# Substitutions in a minibinder against a MarR family regulator

The target is a DNA-binding MarR family transcriptional regulator from Thermoactinomycetaceae. The site is largely helical, combining the N-terminal helix, a central patch of hydrophobic and charged residues, and the C-terminal tail.

Target sequence: MSDSDLVSLLSTSFQTLIDKLHERLSELGFHDIRPVHGYMIKYIALHDGATGIELADHLGITKQAVSKIVDYLEENDYIQRKPHPTDKRGKIVVLTERGRIVMEAKENILNEIEQHLIDNIGAKRLQMIKDDLASVIRKT

Starting binder, 65 residues with two helices at the interface: MSVKERIRLLKILGKLIMGDMRERGKKSIKKADGDDAEEKIRWFQDKLIILKAILRNQIKRIKKQ

Backbone model:
């Protein structure tokens, strides 16, 4: 596949975005966060906590794999396990203050990246790109 | 285009994007030394997990229409 075809452009753009995000997080002192960590932290933030089963379903990976990621993030103080509020046998994973801070940093960086795109190609053109991509996904 | 056709096309596109990502990842890992290569592999696997999750969630949204 050539570097200028649609598939290659989408692949490269996705990877570039993730790499730029984590480069900026590292500059802020968050050296111990990999892409899947940030994706999981986002889910936990949006739902004010999550079970291991919910995280496994969301990520499309095994509960065993989730457990390893949760152990790592807990060890590094991004999340903590707490008793489930309504299921006495269960536990939920919630963000610590450090987890909230890194999530806010991530959101700020993503906003800066989008603003940079707006500055370079204009808000109208960016919106057209978003609309066209959404149209491909939505319907004919 | 039917819901089934949209899901099929999204799955095909997703497989093609992931395939391209794997080929680019292999080239990058080939250039790395031992410890750097292992980190690049983990980093790359994370990206694939995220893309698969995004695609799955988009398929769920299409099915709810």
């Amino acid at each position: 596949m050539s570097d200028s075809d649609l598939v290659s452009l989408l692949s490269t753009s996705f990877q570039t975005l993730i790499d730029k995000l984590h480069e900026r997080l590292s500059e802020l002192g968050f050296h111990d966060i990999r892409p899947v960590h940030g994706y999981m932290i986002k889910y936990i933030a949006l739902h004010d906590g999550a079970t291991g089963i919910e995280l496994a379903d969301h990520l499309g990976i095994t509960k065993q794999a989730v457990s390893k990621i949760v152990d790592y993030l807990e060890e590094n103080d991004y999340i903590q396990r707490k008793p489930h509020p309504t299921d006495k046998r269960g536990k939920i994973v919630v963000l610590t203050e450090r987890g909230r801070i890194v999530m806010e940093a991530k959101e700020n960086i993503l906003n800066e990246i989008e603003q940079h795109l707006i500055d370079n190609i204009g808000a109208k053109r960016l919106q057209m790109i978003k609309d066209d991509l959404a149209s491909v996904i939505r319907k004919t | 285009m039917s819901v089934k056709e949209r899901i099929r096309l999204l799955k095909i596109l997703g497989k093609l994007i992931m395939g391209d990502m794997r080929e680019r990842g292999k080239k990058s890992i080939k250039k790395a030394d031992g410890d750097d290569a292992e980190e690049k592999i983990r980093w790359f696997q994370d990206k694939l997990i995220i893309l698969k999750a995004i695609l799955r969630n988009q398929i769920k949204r299409i099915k709810k229409q």

All structures and substitution effects here come from computational prediction, not measurement. Each step modifies the incumbent, the best design so far, and is compared with it.

## Step 1: R24Y+W43F+R56E+I62V

Modeling suggests that, upon R24Y+W43F+R56E+I62V, the binder loses much of its affinity. No reliable complex emerges. The substitutions remove side chains that pair with target acids: Arg24 with Asp3, Trp43 with Asp19 and Arg56 with Asp57. Their individual costs cannot be separated.

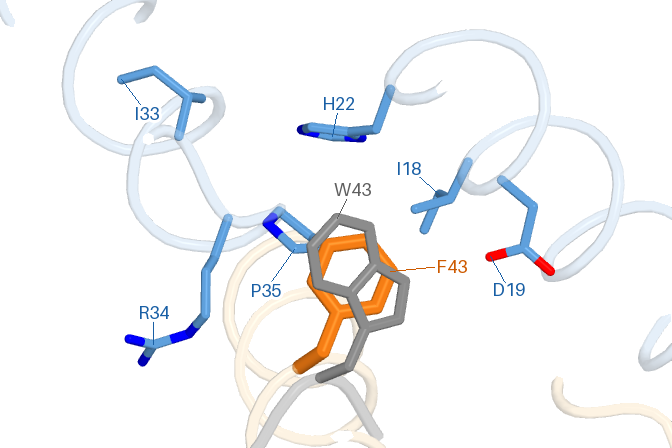
W43F overlaid on the earlier pose near target Asp19, His22 and Pro35, with the old side chain gray, the new one orange and target residues blue. Each close-up shows one of several predicted models, with close polar atoms joined by dashes; the description keeps to bonds found in a majority of the models.

## Step 2: M21F+I54E+R56D+I62T

Predicted binding after M21F+I54E+R56D+I62T deteriorates sharply, and the binder's placement becomes uncertain. In the incumbent, Met21 lies against target Phe14 and Gln15, and Ile54 against target Tyr39. A rigid ring at the first position and a charge at the second may suit these surfaces poorly.

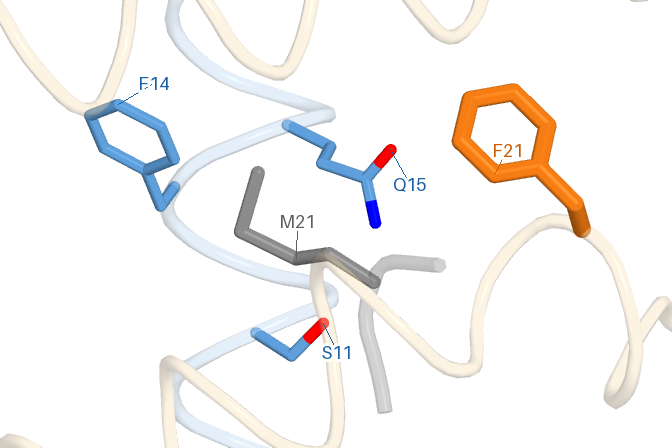
M21F overlaid on the earlier pose beside target Ser11, Phe14 and Gln15.

## Step 3: G19E+R42Q+A53S

Once G19E+R42Q+A53S is made, the modeled interaction is strengthened. Binder Gln42 keeps its predecessor's contact with target Arg34 without the like-charge repulsion. Binder Ser53 adds hydrogen bonds to target Tyr39 and the His58 backbone, while binder Arg56 loses its bond to that backbone. Either substitution could help, and binder Glu19 makes no lasting contact. All three carry forward.

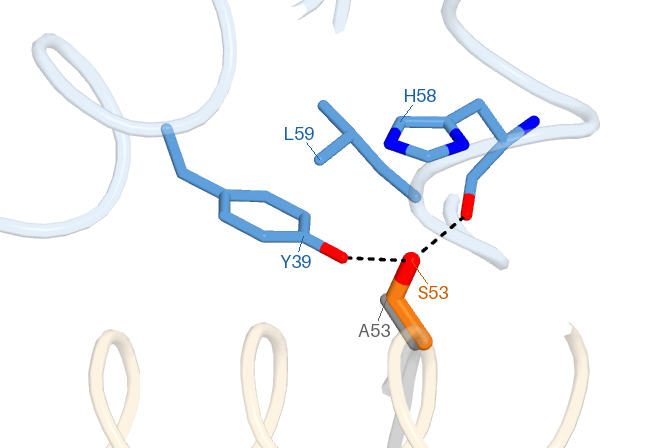
A53S beside target Tyr39, His58 and Leu59.

## Step 4: Q42I+F44I+L51R+I54P

The Q42I+F44I+L51R+I54P variant is predicted to bind far more weakly than the incumbent. It has no dependable docked structure. Arginine replaces binder Leu51, a hydrophobic partner of target Phe14, and proline probably distorts the second helix where it meets target Tyr39.

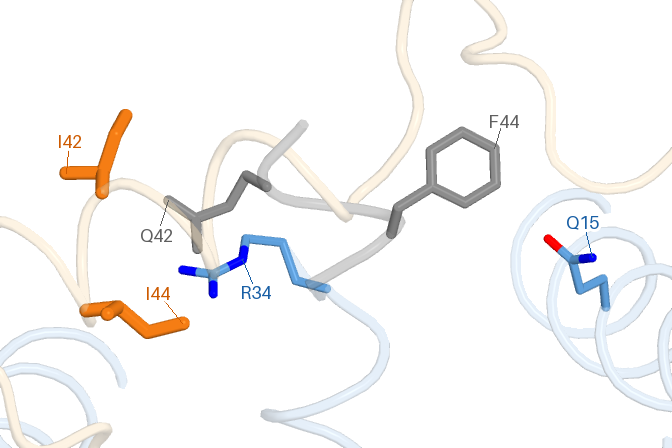
Q42I+F44I overlaid on the earlier pose near target Gln15 and Arg34.

## Step 5: L13N+R24L+Q42I

Computed binding under L13N+R24L+Q42I is severely impaired, with no settled binding mode. Leucine cannot reproduce the hydrogen bond from binder Arg24 to target Ser8. Asparagine also puts a polar group at binder position 13, on the fringe of hydrophobic target Val7 and Leu10.

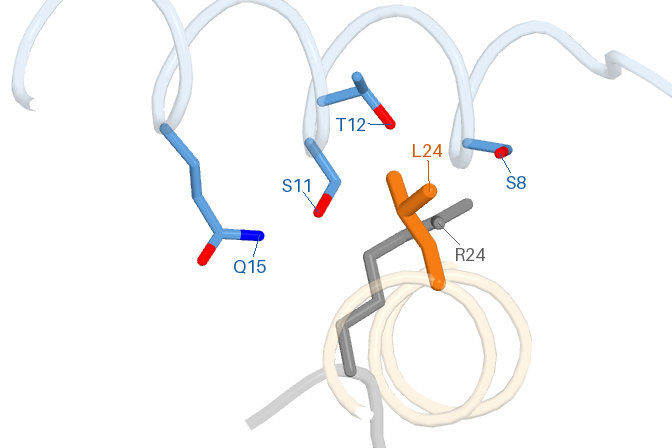
R24L overlaid on the earlier pose near target Ser8, Ser11 and Thr12.

## Step 6: M21L+R24L+I49L+K60E

If M21L+R24L+I49L+K60E is introduced, binding is expected to weaken greatly. Binder Leu21 keeps target Phe14 but trades Gln15 for Ser11, and Leu24 gives up the hydrogen bond to target Ser8. Binder Glu60 loses the salt bridge to target Asp57, while Leu49 retains its predecessor's partners. The lost polar contacts may contribute.

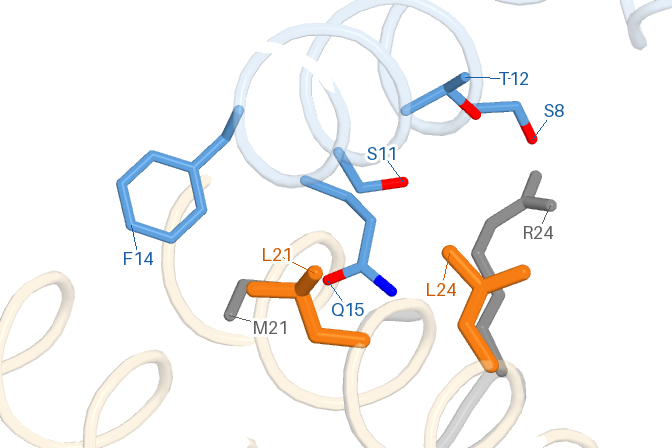
M21L+R24L beside target Ser8, Ser11, Phe14 and Gln15.

## Step 7: L13N+I17V+M21A+K60V

Modeling suggests that, upon L13N+I17V+M21A+K60V, the binder loses affinity heavily. The complex cannot be placed with confidence. Shortening binder Ile17 and Met21 plausibly leaves gaps along target Leu10, Ser11 and Phe14, where hydrophobic side chains join helix to helix.

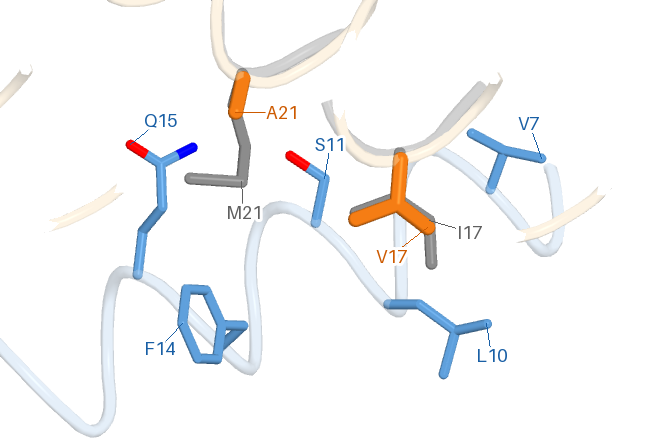
I17V+M21A overlaid on the earlier pose near target Leu10, Ser11 and Phe14.

## Step 8: R22Y+Q42E+I50V+Q58M

Predicted binding after R22Y+Q42E+I50V+Q58M deteriorates. Binder Glu42 gains a salt bridge to target Arg34, but the smaller Val50 no longer reaches target Pro35, perhaps loosening the hydrophobic center. Binder Met58 stays against target Ile137, and Tyr22 remains outside the interface.

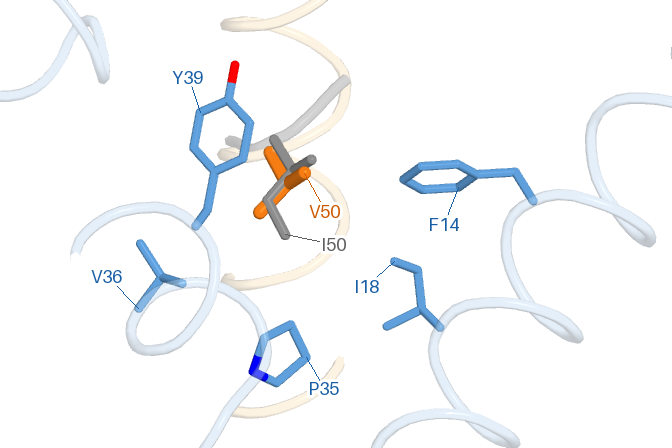
I50V beside target Phe14, Pro35 and Tyr39.

## Step 9: M21Y+I50R+Q58W

Once M21Y+I50R+Q58W is made, the modeled interaction is badly undermined, leaving no trustworthy arrangement. All three side chains grow, and crowding is possible. Arginine also brings charge to binder position 50, where isoleucine nestles among target Phe14, Pro35 and Tyr39.

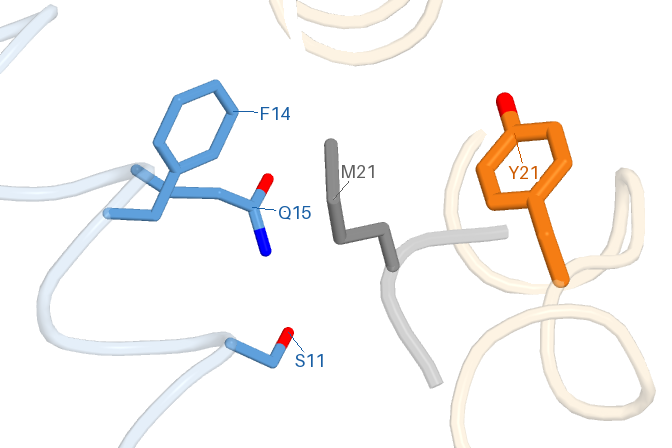
M21Y overlaid on the earlier pose beside target Ser11, Phe14 and Gln15.

## Step 10: L10F+R56E+Q58I

The L10F+R56E+Q58I variant is predicted to bind on par with the incumbent, which stays. Binder Phe10 loses touch with target Ile137, while Ile58 maintains contact there. Binder Glu56 and Lys60 are both left without salt bridges to target Asp57, so those pairings appear dispensable in this setting.

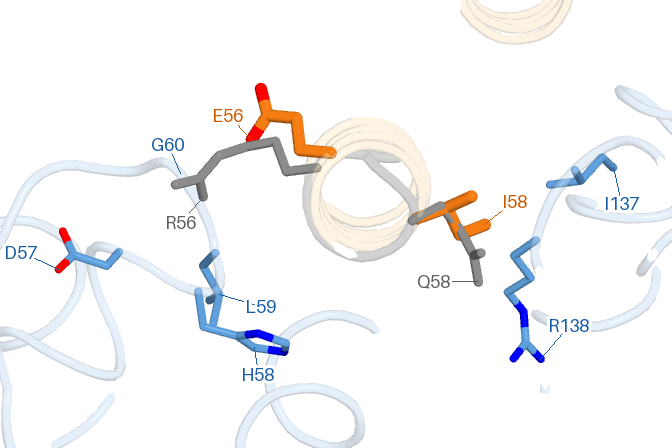
R56E+Q58I near target Asp57, His58 and Ile137.

## Step 11: K47F+I49F+N57L

Computed binding under K47F+I49F+N57L is strongly impaired, and no credible complex forms. Binder Lys47 normally runs past target Gln15 and Ile18 to pair with Asp19, a salt bridge phenylalanine cannot make. A ring replacing binder Ile49 may also fit poorly against target Leu59 and Ile61.

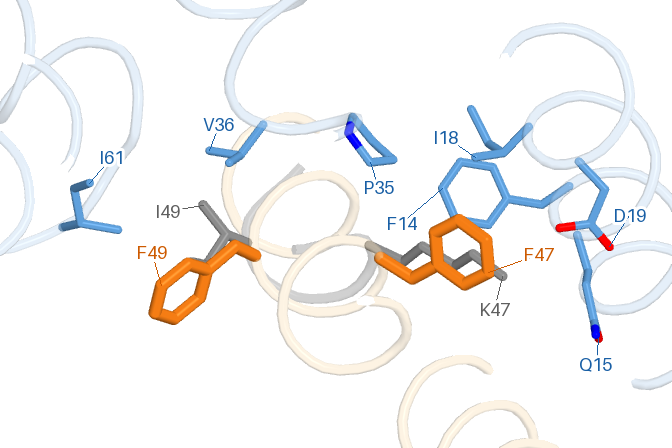
K47F+I49F overlaid on the earlier pose near target Ile18, Asp19 and Ile61.

## Step 12: G25L+Q58M+R61I

If G25L+Q58M+R61I is introduced, binding is expected to improve greatly. Binder Ile61 reaches target Ile137, which the arginine did not engage, and joins Met58 in covering it. Binder Leu25 has no stable target contact but may steady its helix. Elsewhere, binder Ile49 gains target Val36, and Trp43 loses target Asp19 and Arg34.

Since Q58M also appears in the unfavorable step 8, the gain may depend on its companions. All three substitutions carry forward.

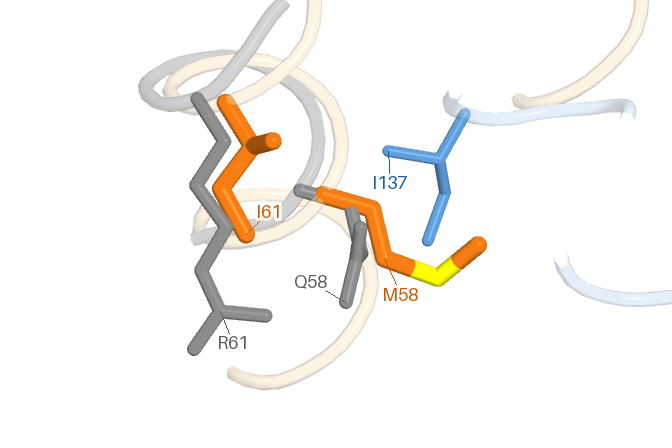
Q58M+R61I beside target Ile137.

## Step 13: R24E+I49M+I54V

Modeling suggests that, upon R24E+I49M+I54V, the binder suffers a large loss of affinity. Binder Met49 and Val54 keep the same target neighbors as before, but Glu24 disengages from target Ser8 and Thr12. The charge reversal is the most visible suspect, especially with target Asp3 nearby.

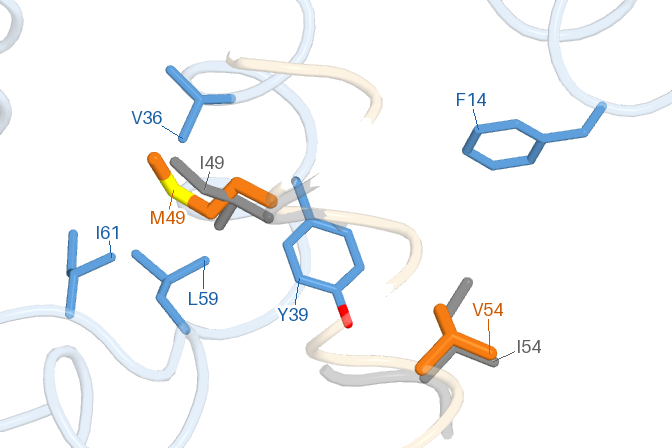
I49M+I54V beside target Val36, Tyr39, Leu59 and Ile61.

## Step 14: W43H+S53Y+R56W

Predicted binding after W43H+S53Y+R56W deteriorates. Binder His43 keeps target His22 but loses Pro35. Binder Tyr53 hydrogen-bonds to target His58 but no longer to Tyr39, and Trp56 abandons the target's His58 and Leu59 backbone. Binder Asp46 also loses its bond to the target Val36 backbone, suggesting that the second helix sits less snugly.

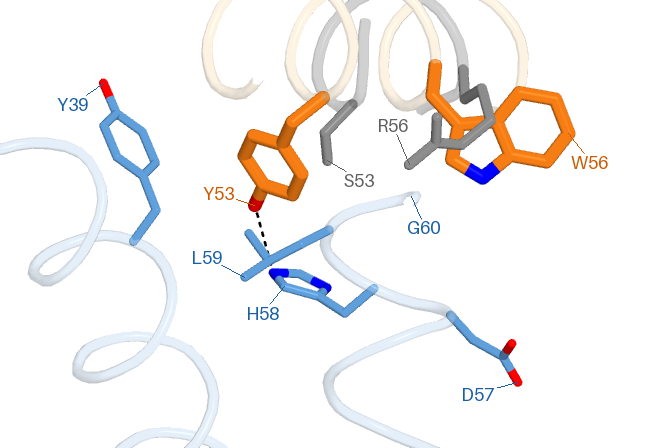
S53Y+R56W near target Tyr39, His58 and Leu59.

## Step 15: R6S+S53Q+R56A

Once R6S+S53Q+R56A is made, the modeled interaction is greatly undermined. The short binder Ser6 and Ala56 lose the arginines' hydrogen bonds to the target backbone, at Ile137 and at His58 and Leu59, respectively. Binder Gln53 keeps the bond to target His58 but drops that to Tyr39. The losses may be cumulative, since step 10 tolerates replacing Arg56.

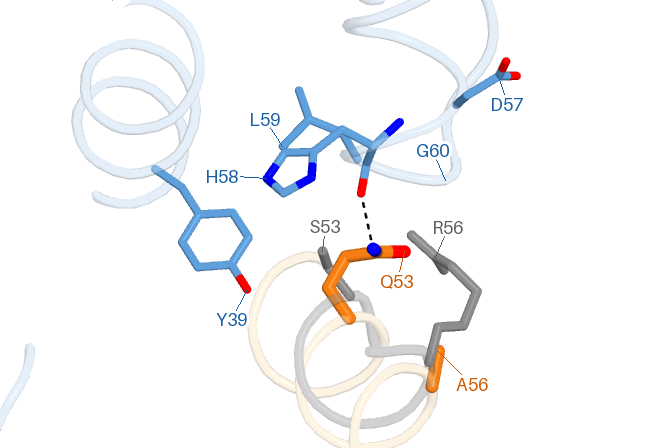
S53Q+R56A near target Tyr39, His58 and Leu59.

## Step 16: I12T+I54M+N57D+I62V

The I12T+I54M+N57D+I62V variant is predicted to bind more strongly than the incumbent. Binder Met54 and Val62 retain contact with target Tyr39 and Ile137, respectively. Binder Asp57 only grazes target Tyr39 and His58, and Thr12 stays clear of the target. Flexible methionine may fit the tyrosine ring better, but the contacts do not explain the gain. All four carry forward.

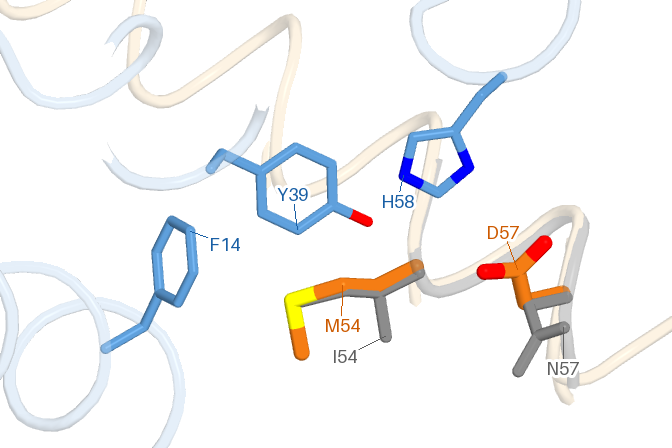
I54M+N57D beside target Phe14, Tyr39 and His58.

## Step 17: R6K+D20H+R24V+Q65N

Computed binding under R6K+D20H+R24V+Q65N is impaired. Binder Lys6 preserves a hydrogen bond to the target Arg138 backbone, and His20 bonds to target Ser8 as well as Ser11. These apparently cannot offset the losses: binder Val24 forfeits target Asp3, Ser8 and Thr12, and the shorter Asn65 loses hydrogen bonds to the target's tail.

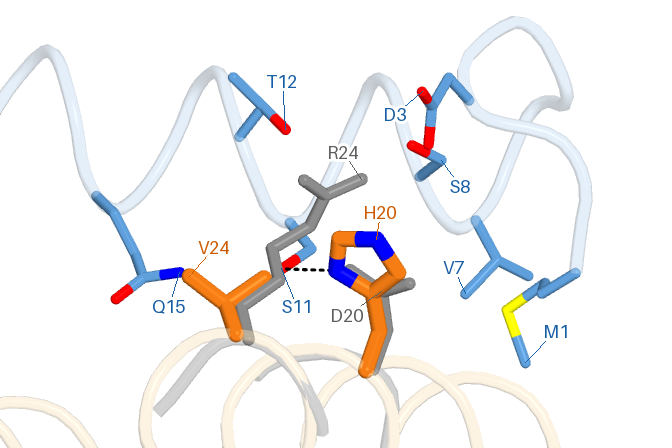
D20H+R24V near target Asp3, Ser8, Ser11 and Thr12.

## Step 18: D46N+D57Y+K60M

If D46N+D57Y+K60M is introduced, binding is expected to weaken drastically. No convincing bound structure results. Binder Asp46 forms a salt bridge with target Arg34 and a hydrogen bond to the Val36 backbone, so removing its charge is a plausible cause. The bulky new tyrosine may also crowd target Tyr39 and His58.

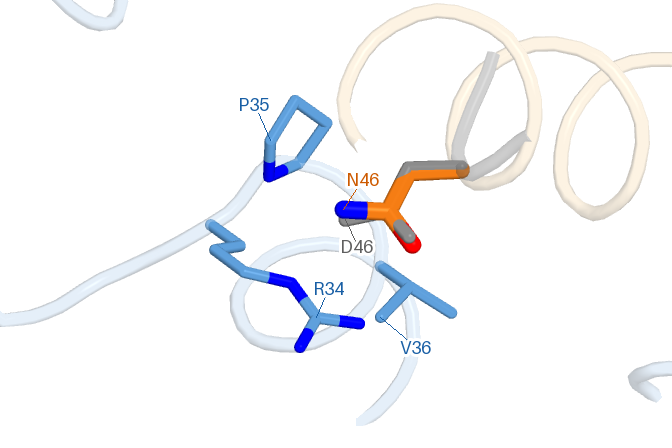
D46N overlaid on the earlier pose beside target Arg34, Pro35 and Val36.

## The resulting design

The best design comes from step 16 and is predicted to bind far better than the start, with a confidently modeled interface. It carries I12T+G19E+G25L+R42Q+A53S+I54M+N57D+Q58M+R61I+I62V.

Final sequence: MSVKERIRLLKTLGKLIMEDMRERLKKSIKKADGDDAEEKIQWFQDKLIILKSMLRDMIKIVKKQ

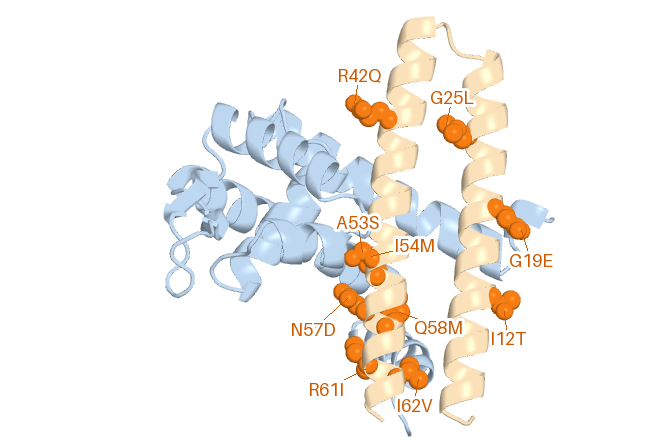
The final complex, with the target pale blue, the binder pale orange and side chains that differ from the start as orange spheres.

## What this target wants from a binder

Because substitutions come in groups, preferences at single positions are inferences. The predictions favor a hydrophobic center, with binder Ile17, Met21, Ile50, Leu51 and Met54 covering target Leu10, Phe14, Pro35 and Tyr39, and binder Ile49 against target Val36, Leu59 and Ile61. They also favor nonpolar side chains at binder positions 58, 61 and 62 around target Ile137.

Around this center, the favored polar pairs are binder Arg24 with target Asp3 and Ser8, binder Asp46 with target Arg34, and binder Lys47 with target Asp19. A small hydroxyl side chain suits binder position 53 beside target Tyr39, and neutral glutamine suits position 42. Long polar side chains at binder positions 6 and 65 reach the backbone of the target's tail.

The predictions disfavor every tested variant that replaces binder Met21, Arg24, Ile49 or Ile50. They also argue against charge in the hydrophobic center, proline in the second helix and larger side chains at binder position 53.